The target is a DUF2262 domain-containing protein from Ruminococcus.

Target sequence: MFGKKEQPPQPQTPQRVYIDTPFGQFTDYYEQHNNPSCCNVFDWYEDDGEPLEVTVFYDDPVAKTADKGFEALGRFLADKANVDYRVKMAALDALADSEGFIPDENGMLTSKSLFLDGMRIEYIEIDREGNAEFGIYECRAQDVRMVAVTLTDKGTFEVKVSRYGEEEW

Starting minibinder: MEKLIEKLKQLAELLDREAIRIERLAEMLEFAIEDGDEESEEQISRLAEKLKVAIEFFNSAMKAFVKLLEKIIKEQ

Backbone model:
């Protein structure tokens, strides 16, 4: 307490503010960035090591609480392989309505299998209500796409496909 | 013209969101480097890889943005 009067000027770099959660330390973005969320990076895929960014939005950013969001995250982390599969299947179903399926060069495996193998969830954003958006980036030669798969707090899927390639113009 | 402008705004919003992600990842990487322990070495690797992927996606989205802007100029 008494050292606060003699505190040096704030450093030019952002101050480290962490919150302790059952899933490790998350970086807080409310105090320094006025963003009511916290973030961490997890190992989601065991075989290739590509990490997953998780953002959890606070229900009370002053108290830094996110009860529904962390409860949802706990369910996802307890069942990663099944969650990954279900999210990718929801994305695939939405893409199949617009893209069609093409066999590989050997006539083996459906386009469905090739899409599943190539999909990676890049982030999860969990809102105050426990709804989770799973983001899948897809960059093809001429297209930038994002497939946003929302798993609602009721356990249903809502999918939004956004395309930003010349074929959309 | 209005359809193209709407798509330009949507792409600008995507770029803004991805820039925020890049900033967050860079900040977390700075923190992991400052922590400096052996456990931080794996976290540094994770964050660097994620940052690389985020930057690559941002670059692709920026290229799409410039192409869309060029189309708008031609349609004017």
């Amino acid at each position: 307490m008494f050292g606060k009067k003699e505190q040096p000027p704030q450093p030019q770099t952002p101050q480290r503010v962490y919150i302790d959660t059952p899933f490790g330390q998350f970086t807080d973005y409310y105090e320094q960035h006025n963003n009511p969320s916290c973030c961490n990076v997890f190992d989601w895929y065991e075989d290739d090591g590509e990490p997953l960014e998780v953002t959890v939005f606070y229900d009370d950013p002053v108290a830094k609480t996110a009860d529904k969001g962390f409860e949802a995250l706990g369910r996802f982390l307890a069942d990663k392989a099944n969650v990954d599969y279900r999210v990718k299947m929801a994305a695939l179903d939405a893409l199949a309505d617009s893209e069609g399926f093409i066999p590989d060069e050997n006539g083996m495996l459906t386009s469905k299998s090739l899409f599943l193998d190539g999909m990676r969830i890049e982030y999860i954003e969990i809102d105050r209500e426990g709804n989770a958006e799973f983001g899948i980036y897809e960059c093809r030669a001429q297209d930038v796409r994002m497939v946003a798969v929302t798993l609602t707090d009721k356990g249903t899927f809502e999918v939004k496909v956004s395309r930003y390639g010349e074929e959309e113009w | 013209m209005e359809k193209l402008i709407e798509k330009l705004k949507q792409l600008a919003e995507l770029l803004d969101r991805e820039a925020i992600r890049i900033e967050r990842l860079a900040e977390m990487l700075e923190f992991a480097i400052e922590d400096g322990d052996e456990e931080s070495e794996e976290q540094i690797s994770r964050l660097a890889e994620k940052l690389k992927v985020a930057i690559e996606f941002f670059n692709s989205a920026m290229k799409a943005f410039v192409k869309l802007l060029e189309k708008i100029i031609k349609e004017q």

Nothing here was measured: all structures and effects on binding are model predictions.

## Trial 1

Q: What does K7→N do in the binder's first helix?

A: Predicted affinity is about the same. Lysine rests against target E168, whereas the shorter asparagine only grazes G165, so the original contact seems dispensable. The start remains the working design.

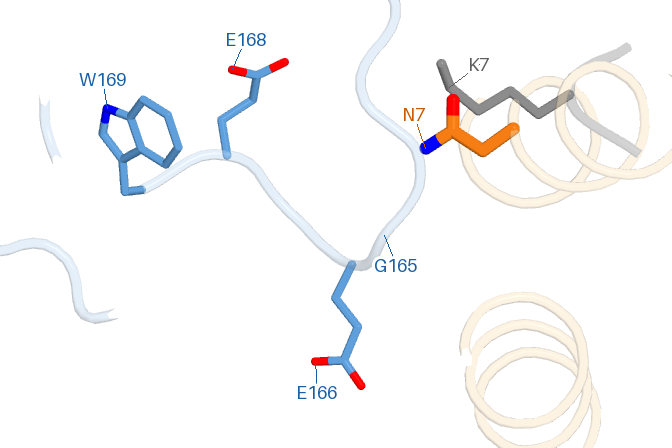
K7→N near target G165 and E168, with the old side chain gray, the new orange and target residues blue. In every panel, a dashed line is a polar contact in that particular model; the description keeps to bonds found in a majority of the models.

## Trial 2

Q: What follows from E18→Q, E27→D and M28→L in the first helix?

A: Little change in binding is expected, and none is kept. Q18 preserves the hydrogen bond to target Y137, and D27 bonds to target Y29 instead of H33. Leucine only skims the target's C39–V41 patch, where methionine sits snugly.

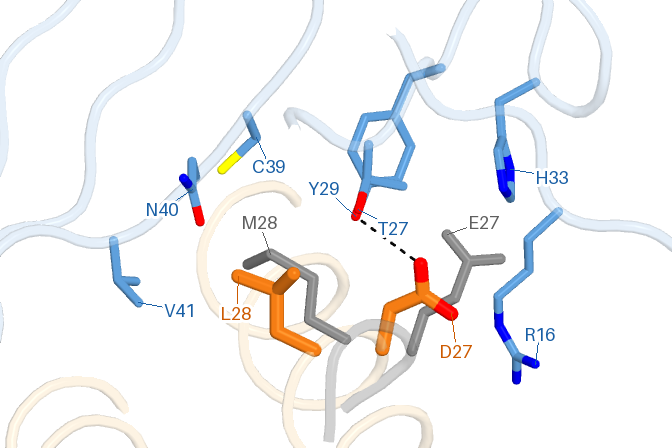
M28→L and E27→D near target Y29, H33 and C39–V41.

## Trial 3

Q: How do E27→N, E34→F and F57→M fare?

A: They are expected to hurt greatly, and the model cannot place the binder reliably. Originally, E27 bonds to target H33, E34 pairs with target R16, and the second helix's F57 lies against target Y137, C139 and V144. No single mutation can be blamed.

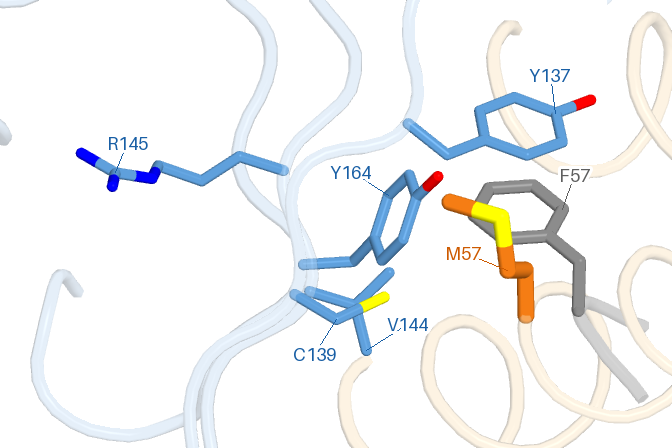
F57→M near target Y137, C139 and V144.

## Trial 4

Q: What about M28→F alone?

A: Predicted affinity is higher, and F28 enters the working design. Phenylalanine meets the same target residues as methionine: C39, N40 and V41. The contacts alone do not explain the gain, but a broad, rigid ring may cover this patch better.

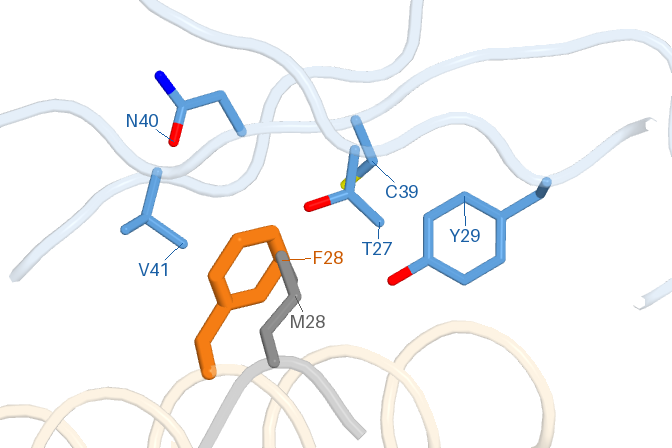
M28→F beside target C39, N40 and V41.

## Trial 5

Q: What do R46→Q, V53→K and F57→V do in the second helix?

A: Predicted affinity is much lower. Q46 adds a hydrogen bond to the target's D48 backbone, and K53 forms salt bridges with target E50 and E122. However, V57 keeps only target Y137, losing V144 and M146. That lost nonpolar contact may outweigh the polar gains.

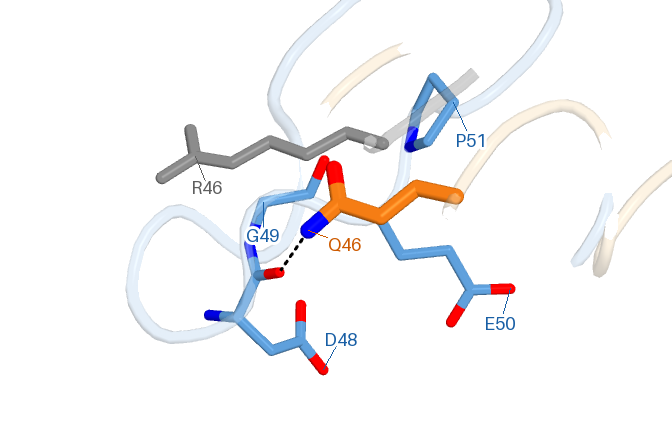
R46→Q beside the target's D48–P51 loop.

## Trial 6

Q: What happens with F28→L?

A: This mutation alone is expected to hurt badly, so F28 stays. Leucine gives up the ring's close fit against target C39–V41 and merely brushes T27, Y29 and V41. Coverage probably matters, although leucine replaced methionine without an overall penalty among trial 2's mutations.

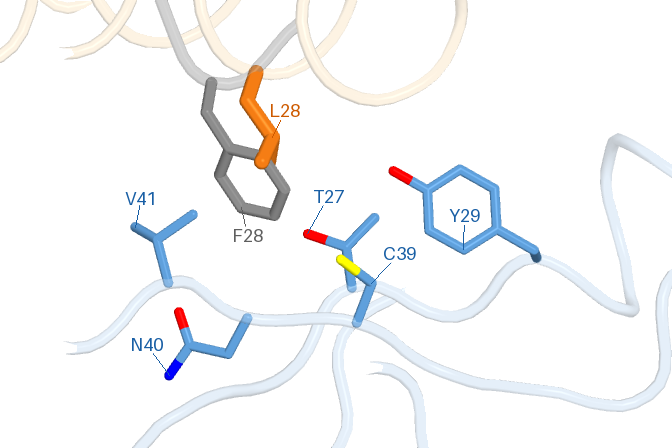
F28→L near target T27, Y29 and C39–V41.

## Trial 7

Q: How does E18→Q combine with S60→I?

A: Predicted binding holds steady, and neither is kept. Q18 still hydrogen-bonds to target Y137. In the second helix, the bulkier I60 trades serine's contact with target V144 for R145 and Y164, while binder F57 also loses V144.

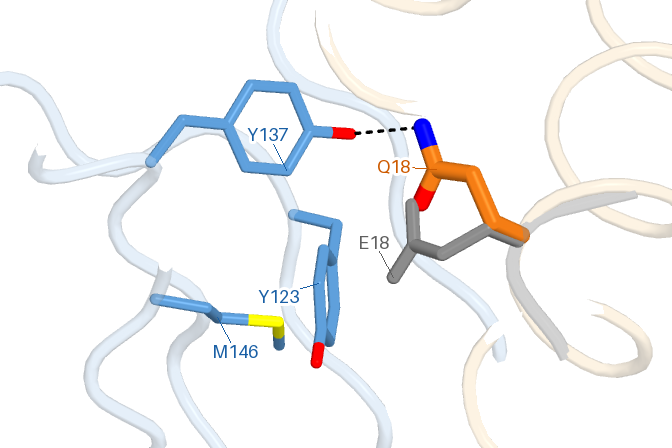
E18→Q near target Y123, Y137 and M146.

## Trial 8

Q: What comes of E18→Q, E30→Y and F57→A?

A: Predicted affinity falls sharply. Q18 loses the hydrogen bond to target Y137, and Y30 exchanges a salt bridge with target R16 for contact with T13 and P14. Tiny A57 cannot reach target V144 or M146, and binder L11, L14 and A64 lose target Y164. Since E18→Q was tolerated earlier, the other mutations are likelier causes.

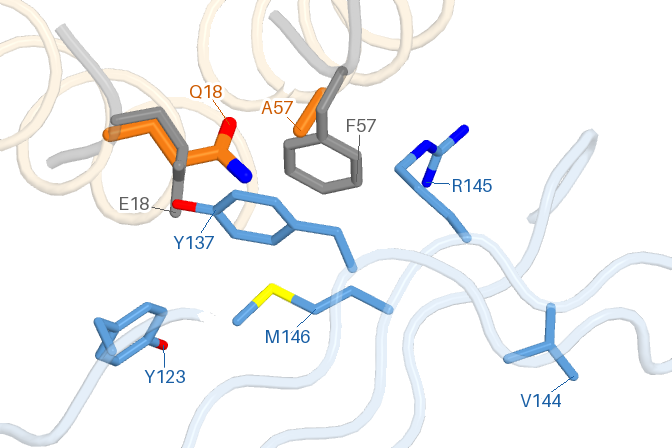
F57→A and E18→Q near target Y137, V144 and M146.

## Trial 9

Q: What is the effect of R21→K, R46→V and F57→L?

A: The set is expected to hurt severely, leaving no dependable model of the complex. It replaces the arginine paired with target E125, the arginine beside target G49, and the ring against target Y137, V144 and M146. F57 again looks important, though it never changes alone.

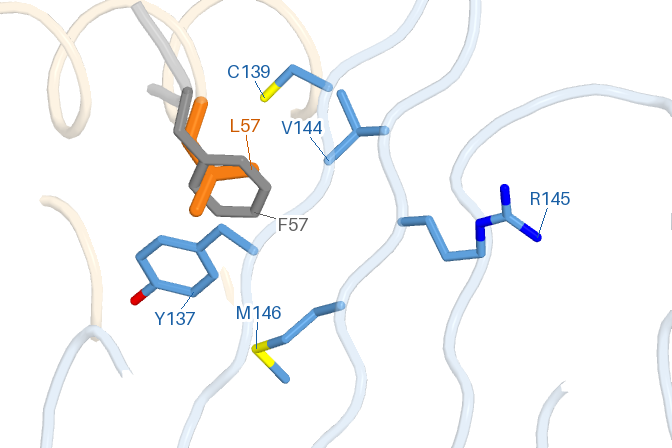
F57→L near target Y137, V144 and M146.

## Trial 10

Q: How do E18→K, E27→K and F28→Y perform?

A: Predicted affinity is far lower, and the binder's position is uncertain. Lysines replace the acids that bond to target Y137 and Y29, and tyrosine adds a hydroxyl to the ring on target C39–V41. Repulsion between K27 and target R16 is one possible cause.

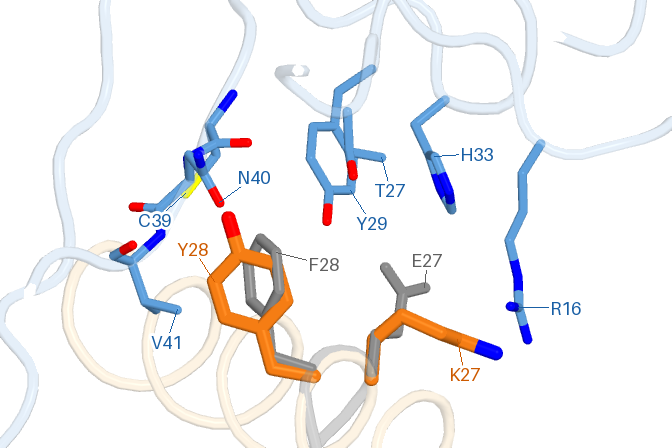
F28→Y and E27→K, overlaid on the working design's pose near target R16, Y29 and C39–V41.

## Trial 11

Q: What do E27→D, F31→Q and V53→H bring?

A: Together they are expected to help, and all join the working design. D27 keeps the bond to target Y29 and adds a salt bridge with R16. Q31 stays against target R16, as phenylalanine did, and gains a hydrogen bond to T27. H53 leaves valine's partner, target Y137, to bond with E50. These polar matches plausibly contribute, but their shares cannot be separated.

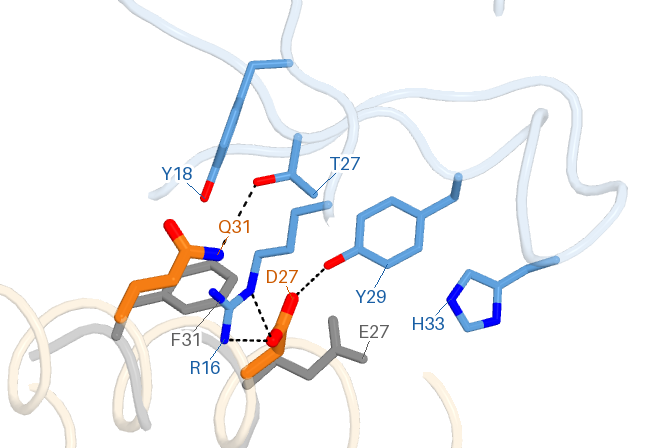
E27→D and F31→Q near target R16, T27 and Y29.

## Trial 12

Q: What does L25→T do in the first helix?

A: Predicted affinity is essentially unchanged, so it is not adopted here. Leucine leans against target E53, while threonine's hydroxyl hydrogen-bonds to it. Losses elsewhere, including binder K50's salt bridge with target E122, may offset that bond.

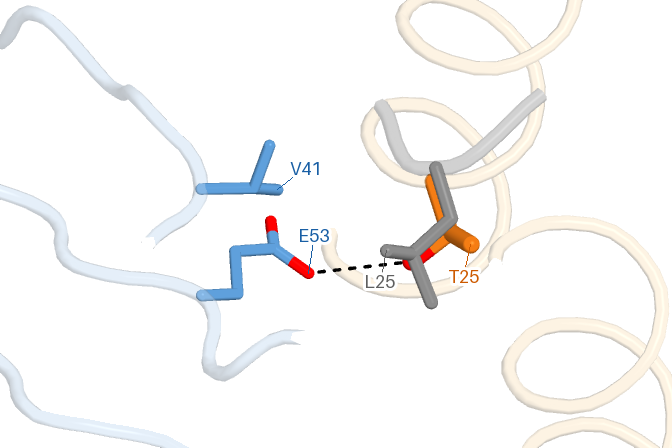
L25→T near target V41 and E53.

## Trial 13

Q: What about E18→Q with E23→D?

A: The pair is expected neither to help nor to hurt, and is set aside. Q18 rests against target Y137 without the hydrogen bond, suggesting that bond is optional. Shortening binder E23 removes only a glancing contact with target H33.

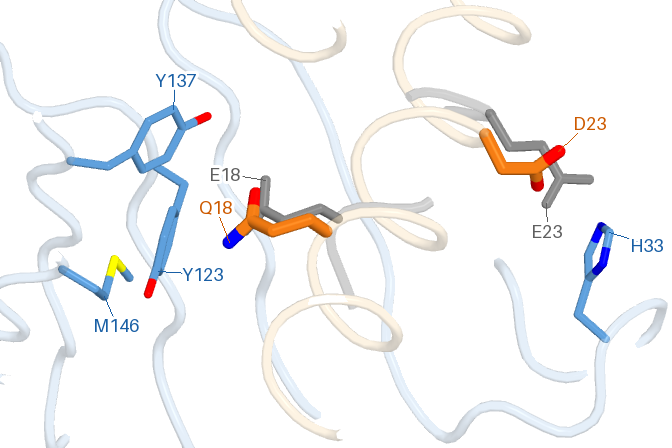
E18→Q and E23→D near target Y137 and H33.

## Trial 14

Q: How does E34→A fare?

A: Predicted affinity hardly moves, and E34 stays. Alanine cannot make the salt bridge with target R16, but binder D27 also pairs with that arginine, which may make E34 redundant.

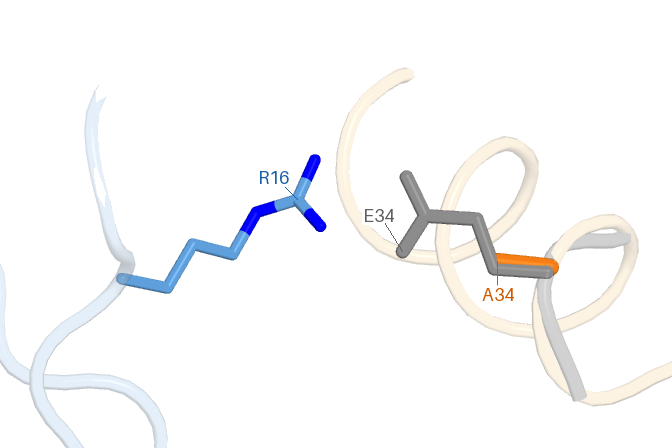
E34→A near target R16.

## Trial 15

Q: What follows from E18→K, R21→Y and R24→F?

A: A steep drop in affinity is predicted, with no trustworthy binding arrangement. In the working design, E18 bonds to target Y137, R21 pairs with target E125, and R24 bonds to target S37 beside Y29 and C39. The rings lack arginine's charge and flexibility, but K18 could also be responsible.

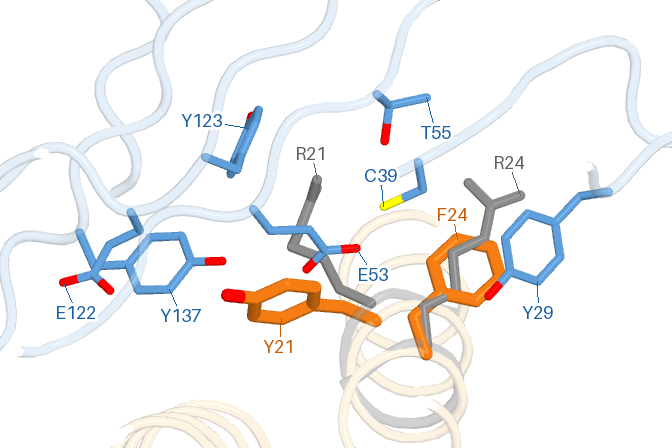
R24→F and R21→Y, overlaid on the working design's pose near target Y29, C39, E53 and Y123.

## Trial 16

Q: What do R17→K, I44→A and E49→K do?

A: Predicted binding stays level, and none is kept. K17 loses arginine's salt bridges with target E125 and E133, while K49 removes an acid lying near target E50. These effects may cancel. Binder position 44 has no lasting target contact either way.

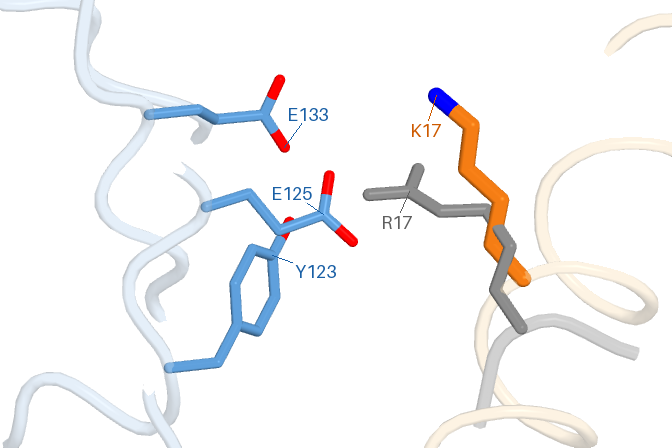
R17→K near target Y123, E125 and E133.

## Trial 17

Q: How does K7→D combine with L25→T?

A: Predicted affinity is higher, and both enter the working design. D7 swaps lysine's salt bridge with target E168 for a hydrogen bond to W169, which binder L4 now touches too. T25 again bonds to target E53. Because L25→T alone was neutral, the gain probably comes from K7→D or the combination.

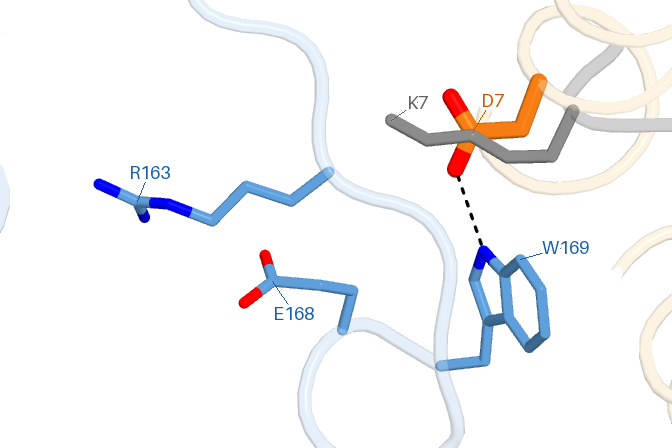
K7→D near target E168 and W169.

## The final design

The best design carries K7→D, L25→T, E27→D, M28→F, F31→Q and V53→H. Its interface is confidently modelled, and its predicted affinity is far higher than the start's.

Final sequence: MEKLIEDLKQLAELLDREAIRIERTADFLEQAIEDGDEESEEQISRLAEKLKHAIEFFNSAMKAFVKLLEKIIKEQ

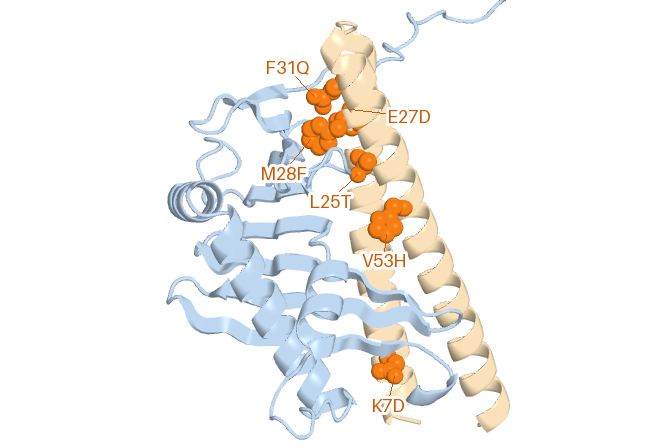
The final complex, with the target pale blue, the binder pale orange and the mutated side chains as orange spheres.

## What this target wants

The predictions favor phenylalanine at binder position 28, covering target C39–V41, where it beats both methionine and leucine. They also favor keeping F57 against target Y137 and V144, and the arginines at 21 and 24, although that evidence comes from combined mutations. Binder leucines provide further nonpolar contact with target Y164 and W169.

Around these, the predictions favor well-matched polar side chains. Binder D27 and Q31 meet target R16, T27 and Y29, and H53 meets target E50. Binder D7 and T25 bond to target W169 and E53. Positions 23 and 34 appear more forgiving.

Avoid replacing F28 with leucine, and be wary of smaller residues at 57 or lysine at 18 or 27, which appear only in variants predicted to bind far worse. A new hydrogen bond or salt bridge does not by itself ensure higher predicted affinity.